Mutational analysis of an antibody Fv modelled against a TusA family sulfurtransferase

The surface covered by the binder is a largely helical face of a TusA family sulfurtransferase from Neokomagataea, together with an adjoining loop. It mixes exposed hydrophobic side chains with charged and polar ones. All structures and outcomes described here are computed, and none has been checked by experiment.

Target sequence: MKENEIHTIDIRDKKCPMTTVYIRTKFDSIDAGDKLEIILKGHETRKNVQEMLRFIPCIVVKDFDVYMDDNSFSGLIEKE

Starting Fv: VH: DVQLQESGPGLVKPSQSLSLTCSVTGYSINSEYVWNWIRQFPGNKLEWMGYIIFTGTTEYNPSLKNRVSITRDTSKNQFFLKLNSVTAEDTARYYCTRNSDDDDYWGQGTLVTVSA VL: DIVMTQSQKFMSTSVGDRVSITCKASQNVTTMLAWYQQKPGQSPKLLIYSASSRYTGVPDRFTGSGSGTDFTLTINNMKSEDLADYFCQQGLALPFTFGAGTKLELK

Structure prediction before any mutation:
Amino acid sequence: MKENEIHTIDIRDKKCPMTTVYIRTKFDSIDAGDKLEIILKGHETRKNVQEMLRFIPCIVVKDFDVYMDDNSFSGLIEKE
Amino acid sequence: DVQLQESGPGLVKPSQSLSLTCSVTGYSINSEYVWNWIRQFPGNKLEWMGYIIFTGTTEYNPSLKNRVSITRDTSKNQFFLKLNSVTAEDTARYYCTRNSDDDDYWGQGTLVTVSA
Amino acid sequence: DIVMTQSQKFMSTSVGDRVSITCKASQNVTTMLAWYQQKPGQSPKLLIYSASSRYTGVPDRFTGSGSGTDFTLTINNMKSEDLADYFCQQGLALPFTFGAGTKLELK
């Protein structure tokens, strides 16, 4: 029996639209019940991703919080 | 420098398939980015048809999902649009594009007329 | 689908004027909003990305503003070469969608 997995995607070096495109593509590839950690950079990208997540079938497990000293943030979602 | 160019038949009969090629120079389509097909109808309305990303994954406009497919040949650095079961409402100028914050590349567009 | 509405299909203006073109999204698109300029016989060209950032080579008389659902493209000191169609486009949610366009004309 397959256990639910935690996946990670790091988009700190990506520019719009690749930021949301990478997240969407990774999210589509994982199984229902899996979790996806998203690492991103910048306040604008954080807001854009937070709103984009409302358009995909996920649950926010952990809201974005500071990741490193480079103005980056990490959040965790679960695929429904 | 990156350039995109559309090619394909300019006239297609109803119920047939429309097939277009986007030839890309100056950048490898399997390296990065989103590679789109966008069409512009008479009257100037723009419609995003779908994309293929550098990994080969596709997304389509739901209004076209059952009729549209986007594929690629990375050895020729080309990606393709196929639209099945066309009608006169598919008459438009078809563009291939790559767009991001730091670049904006459109082909010149190719006019496709669907007429008996 | 997120519907992008440009309520003015045509706008009459004069050289030297300040022109504002509006775009309204049916849902919050944050700042994932672009503006394109299209002249006759040409493909669209990017002017503004991320609601307010000018694309490379775009004159500073073009200014984008707004966030969420209400967006404005402003042209200060309008020039004859600015006569074109202008489209907004949201990139937040699939399918990506465009406004119907605003044509800028001389009075």
């Amino acid at each position: 029996m397959k256990e639910n997995e935690i996946h990670t995607i790091d988009i700190r070096d990506k520019k719009c639209p690749m930021t949301t495109v990478y997240i969407r593509t990774k999210f589509d590839s994982i199984d229902a019940g899996d979790k996806l950690e998203i690492i991103l950079k910048g306040h604008e990208t954080r807001k854009n991703v937070q709103e984009m997540l409302r358009f995909i079938p996920c649950i926010v497990v952990k809201d974005f919080d500071v990741y490193m000293d480079d103005n980056s943030f990490s959040g965790l979602i679960e695929k429904e | 420098d990156v350039q995109l160019q559309e090619s394909g038949p300019g006239l297609v009969k109803p119920s047939q398939s429309l097939s277009l090629t986007c030839s890309v120079t100056g950048y490898s389509i399997n390296s990065e980015y989103v590679w789109n097909w966008i069409r512009q109808f008479p009257g100037n309305k723009l419609e995003w048809m779908g994309y293929i990303i550098f990994t080969g994954t596709t997304e389509y406009n739901p209004s076209l999902k059952n009729r549209v497919s986007i594929t690629r040949d990375t050895s020729k650095n080309q990606f393709f649009l196929k639209l099945n079961s066309v009608t006169a409402e598919d008459t438009a100028r078809y563009y291939c594009t790559r767009n991001s914050d730091d670049d904006d590349y459109w082909g010149q567009g190719t006019l496709v007329t669907v007429s008996a | 689908d997120i519907v992008m509405t440009q309520s003015q299909k045509f706008m009459s203006t004069s050289v030297g004027d300040r022109v504002s073109i509006t775009c309204k999204a049916s849902q919050n698109v944050t700042t994932m909003l672009a503006w394109y300029q299209q002249k006759p016989g040409q493909s669209p060209k990017l002017l503004i990305y991320s609601a307010s950032s000018r694309y490379t080579g775009v004159p500073d008389r073009f200014t984008g503003s707004g966030s969420g659902t209400d967006f404005t493209l402003t042209i200060n000191n309008m020039k004859s070469e600015d006569l074109a169609d202008y489209f907004c486009q949201q990139g937040l949610a699939l399918p990506f969608t465009f406004g119907a366009g605003t044509k800028l004309e001389l009075k």

Numbering runs sequentially along each chain. Binder residues are marked HC (heavy chain) or LC (light chain), and unmarked residues belong to the target. Initially, HC covers the K14–C16 loop and the helix bearing M18, V21, Y22 and T25, while LC covers T20, R24 and a helical stretch from E44 to F55. Each mutant is built from and compared with the best design so far, called the current lead.

1. The first mutant is HC I53Q/LC S50H. HC I53 rests against V21 and T25, while LC S50 only grazes E44. Predicted binding is far weaker than that of the starting design. The glutamine hydrogen-bonds to T25 but leaves V21, the histidine meets C16, and HC V34 and HC T57 lose M18 and T25, respectively. A polar amide may suit this partly hydrophobic patch poorly, although the histidine could also be responsible.

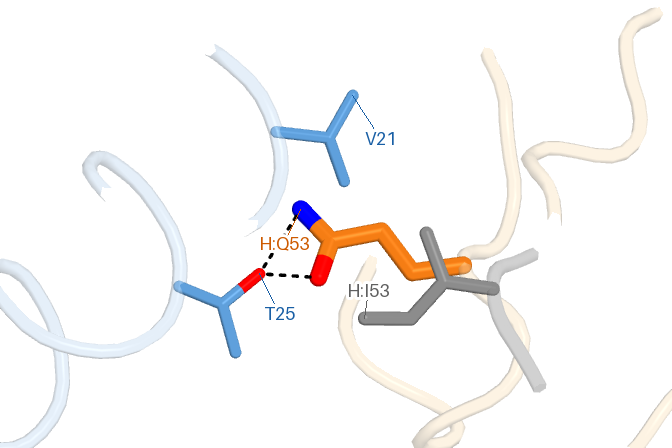
HC I53Q beside V21 and T25, with the old side chain gray, the new one orange and target residues blue. Only one of the repeated predictions is pictured each time, with dashes for its possible hydrogen bonds; only those that persist from model to model count as bonds in the text.

2. HC N99M replaces a CDR-H3 asparagine at the edge of P17. Neither the mutant nor the current lead is predicted to be the better binder. Methionine makes fuller contact with the proline, apparently to little benefit.

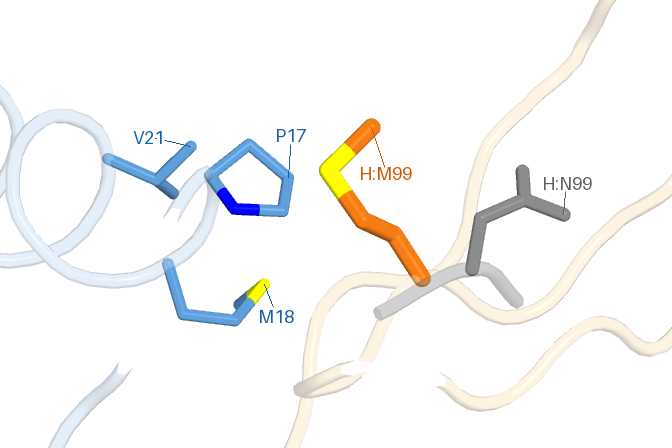
HC N99M near P17, M18 and V21, with the old binder laid onto the new pose.

3. HC T55S/S100A alters a threonine without lasting target contact and a serine that brushes C16 and P17. In the model, this binder performs like the current lead. Both replacements remain as peripheral as the originals, suggesting that the hydroxyl of HC S100 is dispensable.

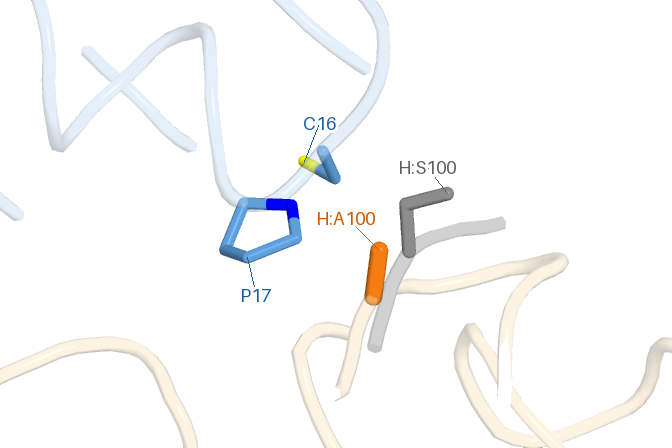
HC S100A with C16 and P17.

4. LC T30V changes a CDR-L1 threonine that hydrogen-bonds to N48 and lies against N48 and E51. With valine in the sequence, affinity is expected to be higher, and the mutant becomes the current lead. The hydrogen bond disappears, but contact extends to K47, and LC T31 settles against E44. Valine has much the same shape as threonine and may fit the aliphatic parts of these side chains without the cost of desolvating a hydroxyl.

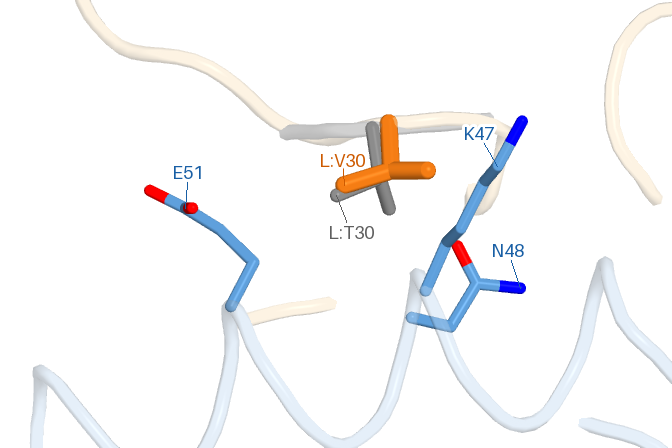
LC T30V with K47, N48 and E51.

5. Consider HC D102Y/LC V30F, which replaces an aspartate salt-bridged to K15 and the valine just introduced against K47, N48 and E51. Predicted affinity is sharply lowered. The complex cannot be modelled reliably, so the new contacts are unknown. Loss of the charge pair and crowding by either aromatic ring are both plausible causes.

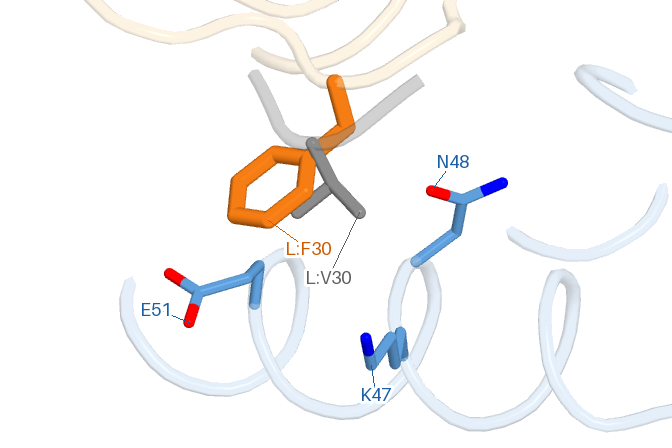
LC V30F with K47, N48 and E51.

6. LC L92Y changes a CDR-L3 leucine that lies among N48, E51, M52 and F55 and hydrogen-bonds to R24 through its backbone. The computed outcome is a large loss in target engagement. Again no dependable binding mode emerges, but here a single mutation is responsible. The site probably fits a compact aliphatic side chain and cannot accept a rigid phenol.

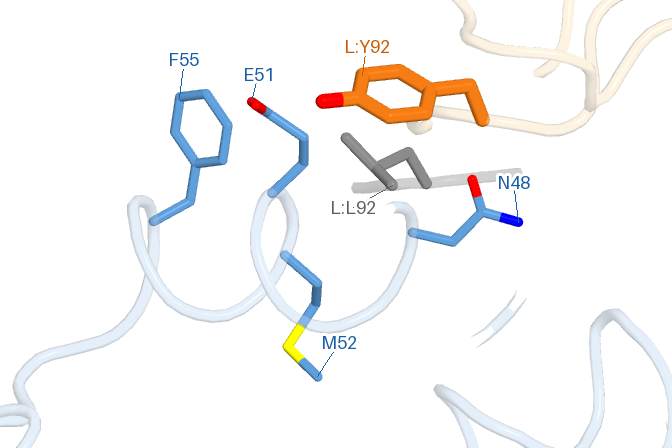
LC L92Y with N48, E51, M52 and F55.

7. In HC E32Q/D102E, the original glutamate pairs with K14 and hydrogen-bonds to Y22, while the aspartate pairs with K15. Predicted binding is on par with that of the current lead. HC Q32 keeps the bond to Y22 but gives up the salt bridge, HC E102 still pairs with K15, and HC D101 loses its backbone hydrogen bond with C16. The charge at HC 32 thus seems nonessential, at least in this combination.

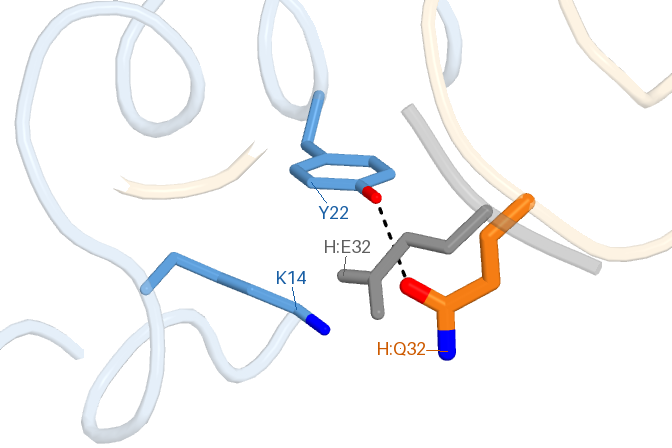
HC E32Q with K14 and Y22.

8. HC I53V/LC G91L shortens the isoleucine against V21 and T25 and adds a side chain to a glycine that skirts T20. Of the two designs, the mutant is the better predicted binder, and both mutations are carried forward. The valine only grazes T25, and the leucine sits loosely by P17 and T20. These faint contacts do not explain the gain, and neither mutation can be credited alone.

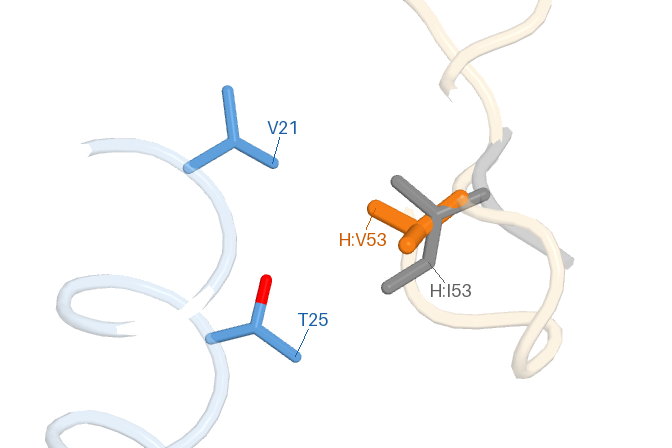
HC I53V with V21 and T25.

9. HC V34M/LC M32H alters a valine against M18 and V21 and a methionine touching C16, P17, T20 and N48. This binder underperforms the current lead in the model. The histidine retains those neighbours, but HC M34 loses M18, HC Y51 loses V21, and HC D101 no longer hydrogen-bonds to C16. The longer methionine or the less flexible histidine may disturb the fit.

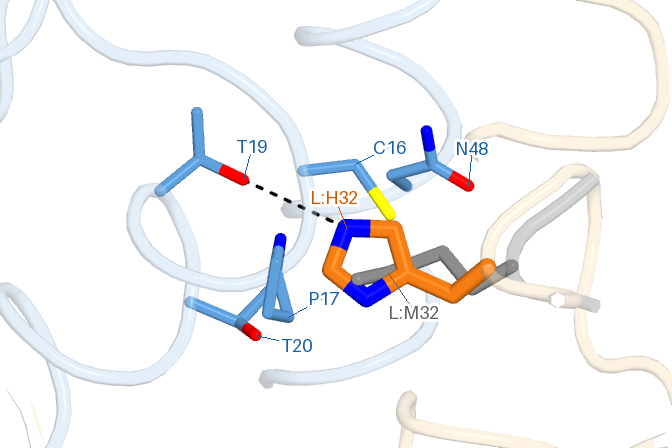
LC M32H with C16, P17, T19, T20 and N48.

10. HC V34I/LC V30G enlarges the same HC valine and removes the side chain lying against K47, N48 and E51. With both in place, predicted affinity is essentially unchanged. The isoleucine keeps only V21 and the glycine scarcely reaches N48, while HC V53 gains V21 and HC F54 gains M18. These gains may offset the losses, or the valine's contacts at LC 30 may matter less than the absence of threonine's hydroxyl.

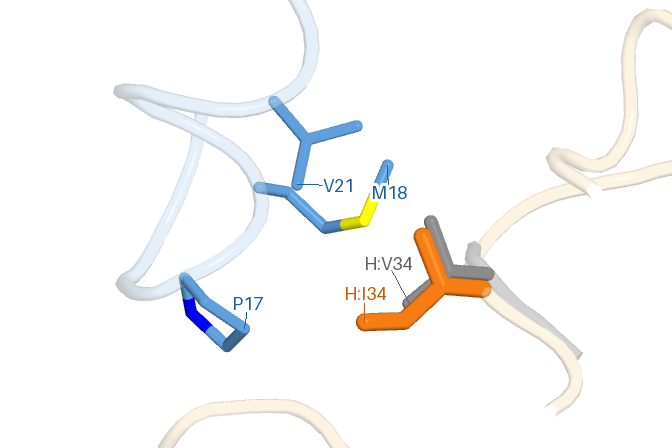
HC V34I with P17, M18 and V21.

11. Consider LC V29N, at a CDR-L1 valine only marginally in contact with N48. Relative to the current lead, computed affinity is lowered. The asparagine reaches E51, while across the interface HC D101 shifts from C16 toward K14 and the K15 backbone. This position commonly anchors CDR-L1 in the domain core, so a polar residue may unsettle the loop.

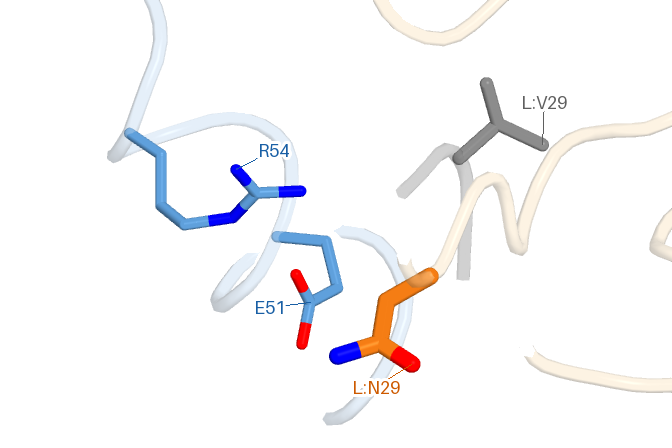
LC V29N near E51 and R54, with the old binder laid onto the new pose.

12. HC E32I/T57L replaces the glutamate that engages K14 and Y22 and a threonine resting on T25. The predicted result for target engagement is a loss. The leucine still meets T25, but the isoleucine only skims K14, M18 and Y22, and HC D101 leaves C16. Unlike glutamine, isoleucine cannot hydrogen-bond to Y22, which may contribute, although the leucine's effect is not separable.

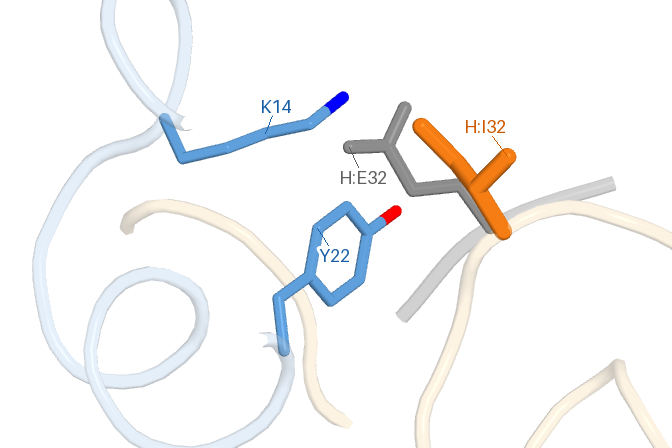
HC E32I with K14 and Y22.

13. In HC N99I/S100R, the asparagine lightly touches P17 and M18, and the serine C16 and P17. Modelled binding matches that of the current lead. Isoleucine lies more firmly against P17 and M18, whereas arginine only brushes P17. As with methionine, extra hydrophobic contact from HC 99 brings no evident reward.

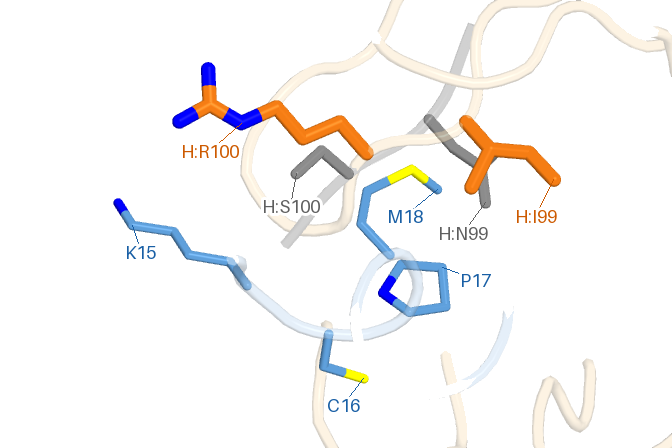
HC N99I/S100R with K15, C16, P17 and M18.

14. HC N99M/LC L91I revisits that asparagine and changes the leucine loosely adjoining P17 and T20. The prediction favors neither mutant nor current lead. Both new residues contact P17, the methionine also reaches M18, and HC D101 trades its hydrogen bonds with C16 for one to the K15 backbone. The bonds to C16 can apparently be exchanged without a net penalty.

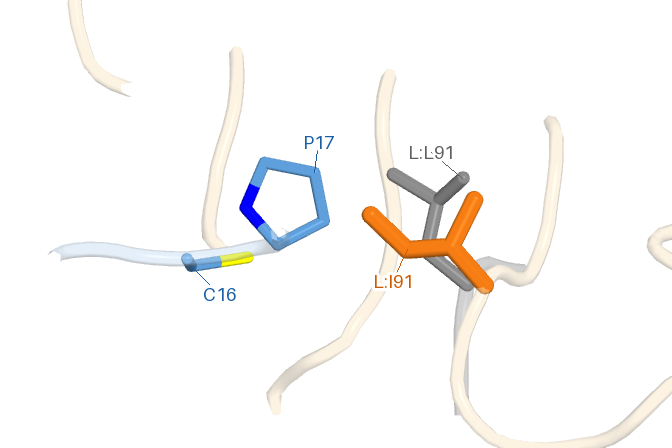
LC L91I with C16 and P17.

15. HC E32I/LC L91H again removes the glutamate facing K14 and Y22, together with the leucine near P17 and T20. This binder is predicted to underperform the current lead. The histidine contacts C16 and P17 and forms a backbone hydrogen bond to T20, but the isoleucine makes only glancing contacts and HC D101 leaves C16. Both mutants containing HC E32I fare worse, which implicates it without clearing the histidine.

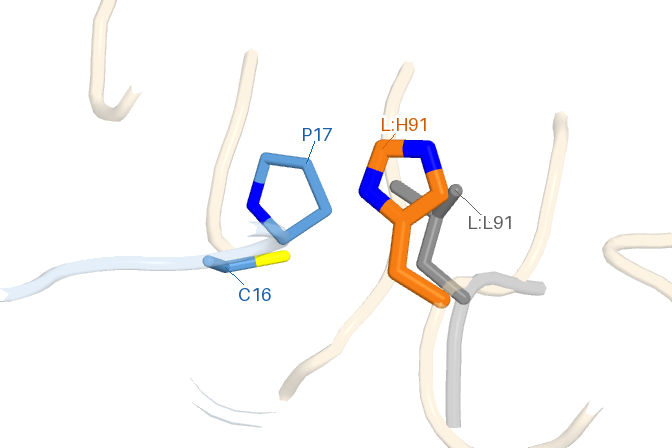
LC L91H with C16 and P17.

16. HC V34T/LC L91V changes the valine against M18 and V21 and shortens the leucine beside P17 and T20. Once these are in the sequence, affinity is expected to stay about the same. The threonine loosens its hold on M18 and V21, LC V91 meets P17, and HC D101 loses its hydrogen bonds to C16. Both positions appear to tolerate small, β-branched residues.

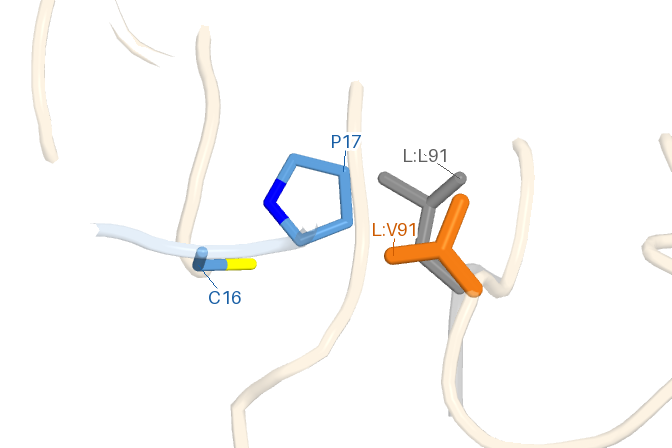
LC L91V with C16 and P17.

17. Consider HC W35Y/E59D, which changes a tryptophan with no persistent target contact and a glutamate close to the like-charged D28. Predicted affinity is raised, and this mutant becomes the current lead. The tyrosine also stays off the target, and the aspartate remains near D28. Elsewhere, HC V53 gains Y22, HC S100 gains M18 and LC F96 gains V21, while HC E32 loses its hydrogen bond to Y22. The shorter acid may ease repulsion, or the tyrosine may reposition the loops indirectly.

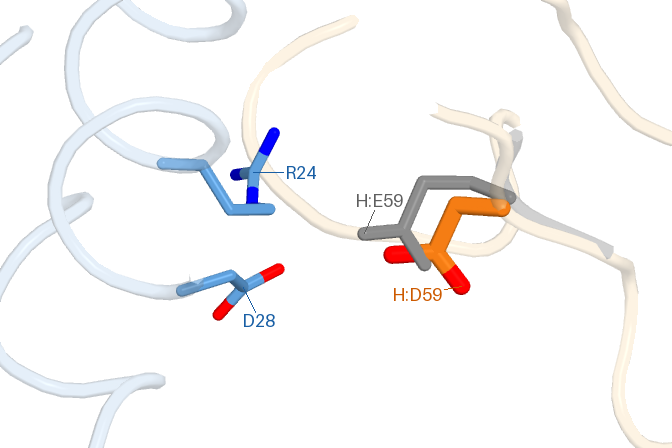
HC E59D with R24 and D28.

18. LC N28S/L92E replaces an asparagine against E51 and the leucine among N48, E51, M52 and F55. The computed effect on target engagement is a loss. The serine nearly disengages from E51, and the glutamate hydrogen-bonds to the M52 backbone but gives up N48 and F55. A negative charge beside E51, in a partly hydrophobic site, is a likely cause, though the serine may contribute.

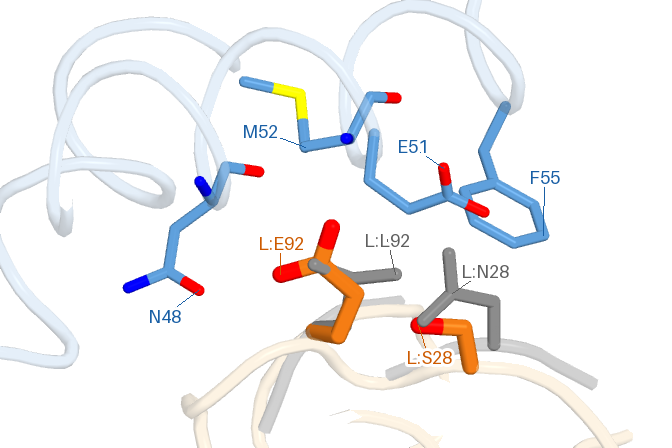
LC N28S/L92E with N48, E51, M52 and F55.

The best design overall is mutant 17, which carries HC W35Y/I53V/E59D and LC T30V/G91L. Its interface is modelled with confidence, and its predicted binding is far better than that of the starting Fv.

Final Fv: VH: DVQLQESGPGLVKPSQSLSLTCSVTGYSINSEYVYNWIRQFPGNKLEWMGYIVFTGTTDYNPSLKNRVSITRDTSKNQFFLKLNSVTAEDTARYYCTRNSDDDDYWGQGTLVTVSA VL: DIVMTQSQKFMSTSVGDRVSITCKASQNVVTMLAWYQQKPGQSPKLLIYSASSRYTGVPDRFTGSGSGTDFTLTINNMKSEDLADYFCQQLLALPFTFGAGTKLELK

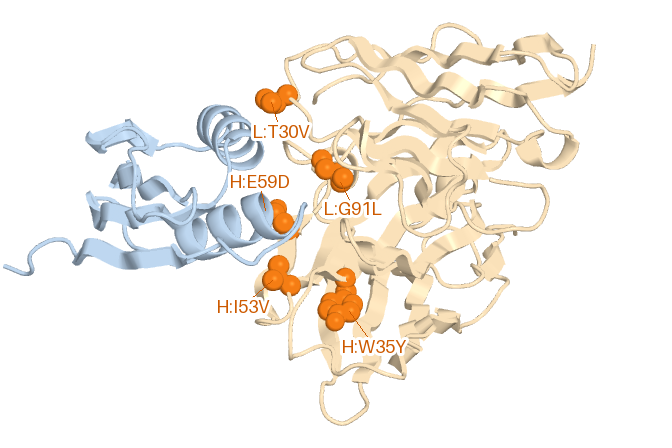
The final complex, with the target pale blue, the binder pale orange and side chains differing from the start as orange spheres.

On the light-chain side, the predictions favor leucine at LC 92, against N48, E51, M52 and F55, and a small nonpolar residue at LC 30, beside hydrogen bonds from LC T31 to E44 and N48. They also favor keeping valine at LC 29 and an aliphatic residue at LC 91. On the heavy-chain side, they favor compact side chains at HC 34 and HC 53 along the M18–V21–Y22 patch, glutamate or glutamine at HC 32, and an acid at HC 102 near K15. HC D101 binds the C16 backbone in the final model, although several mutants lose this contact at no net cost. HC Y35 and HC D59 are favored as a pair, while added bulk at HC 99 and HC 100 offers no predicted gain.

The clearest mutations to avoid are LC L92Y and LC V29N, each unfavorable alone in the models. HC E32I, I53Q, V34M and D102Y and LC V30F, M32H and L92E are also suspect, but each appears only alongside another mutation.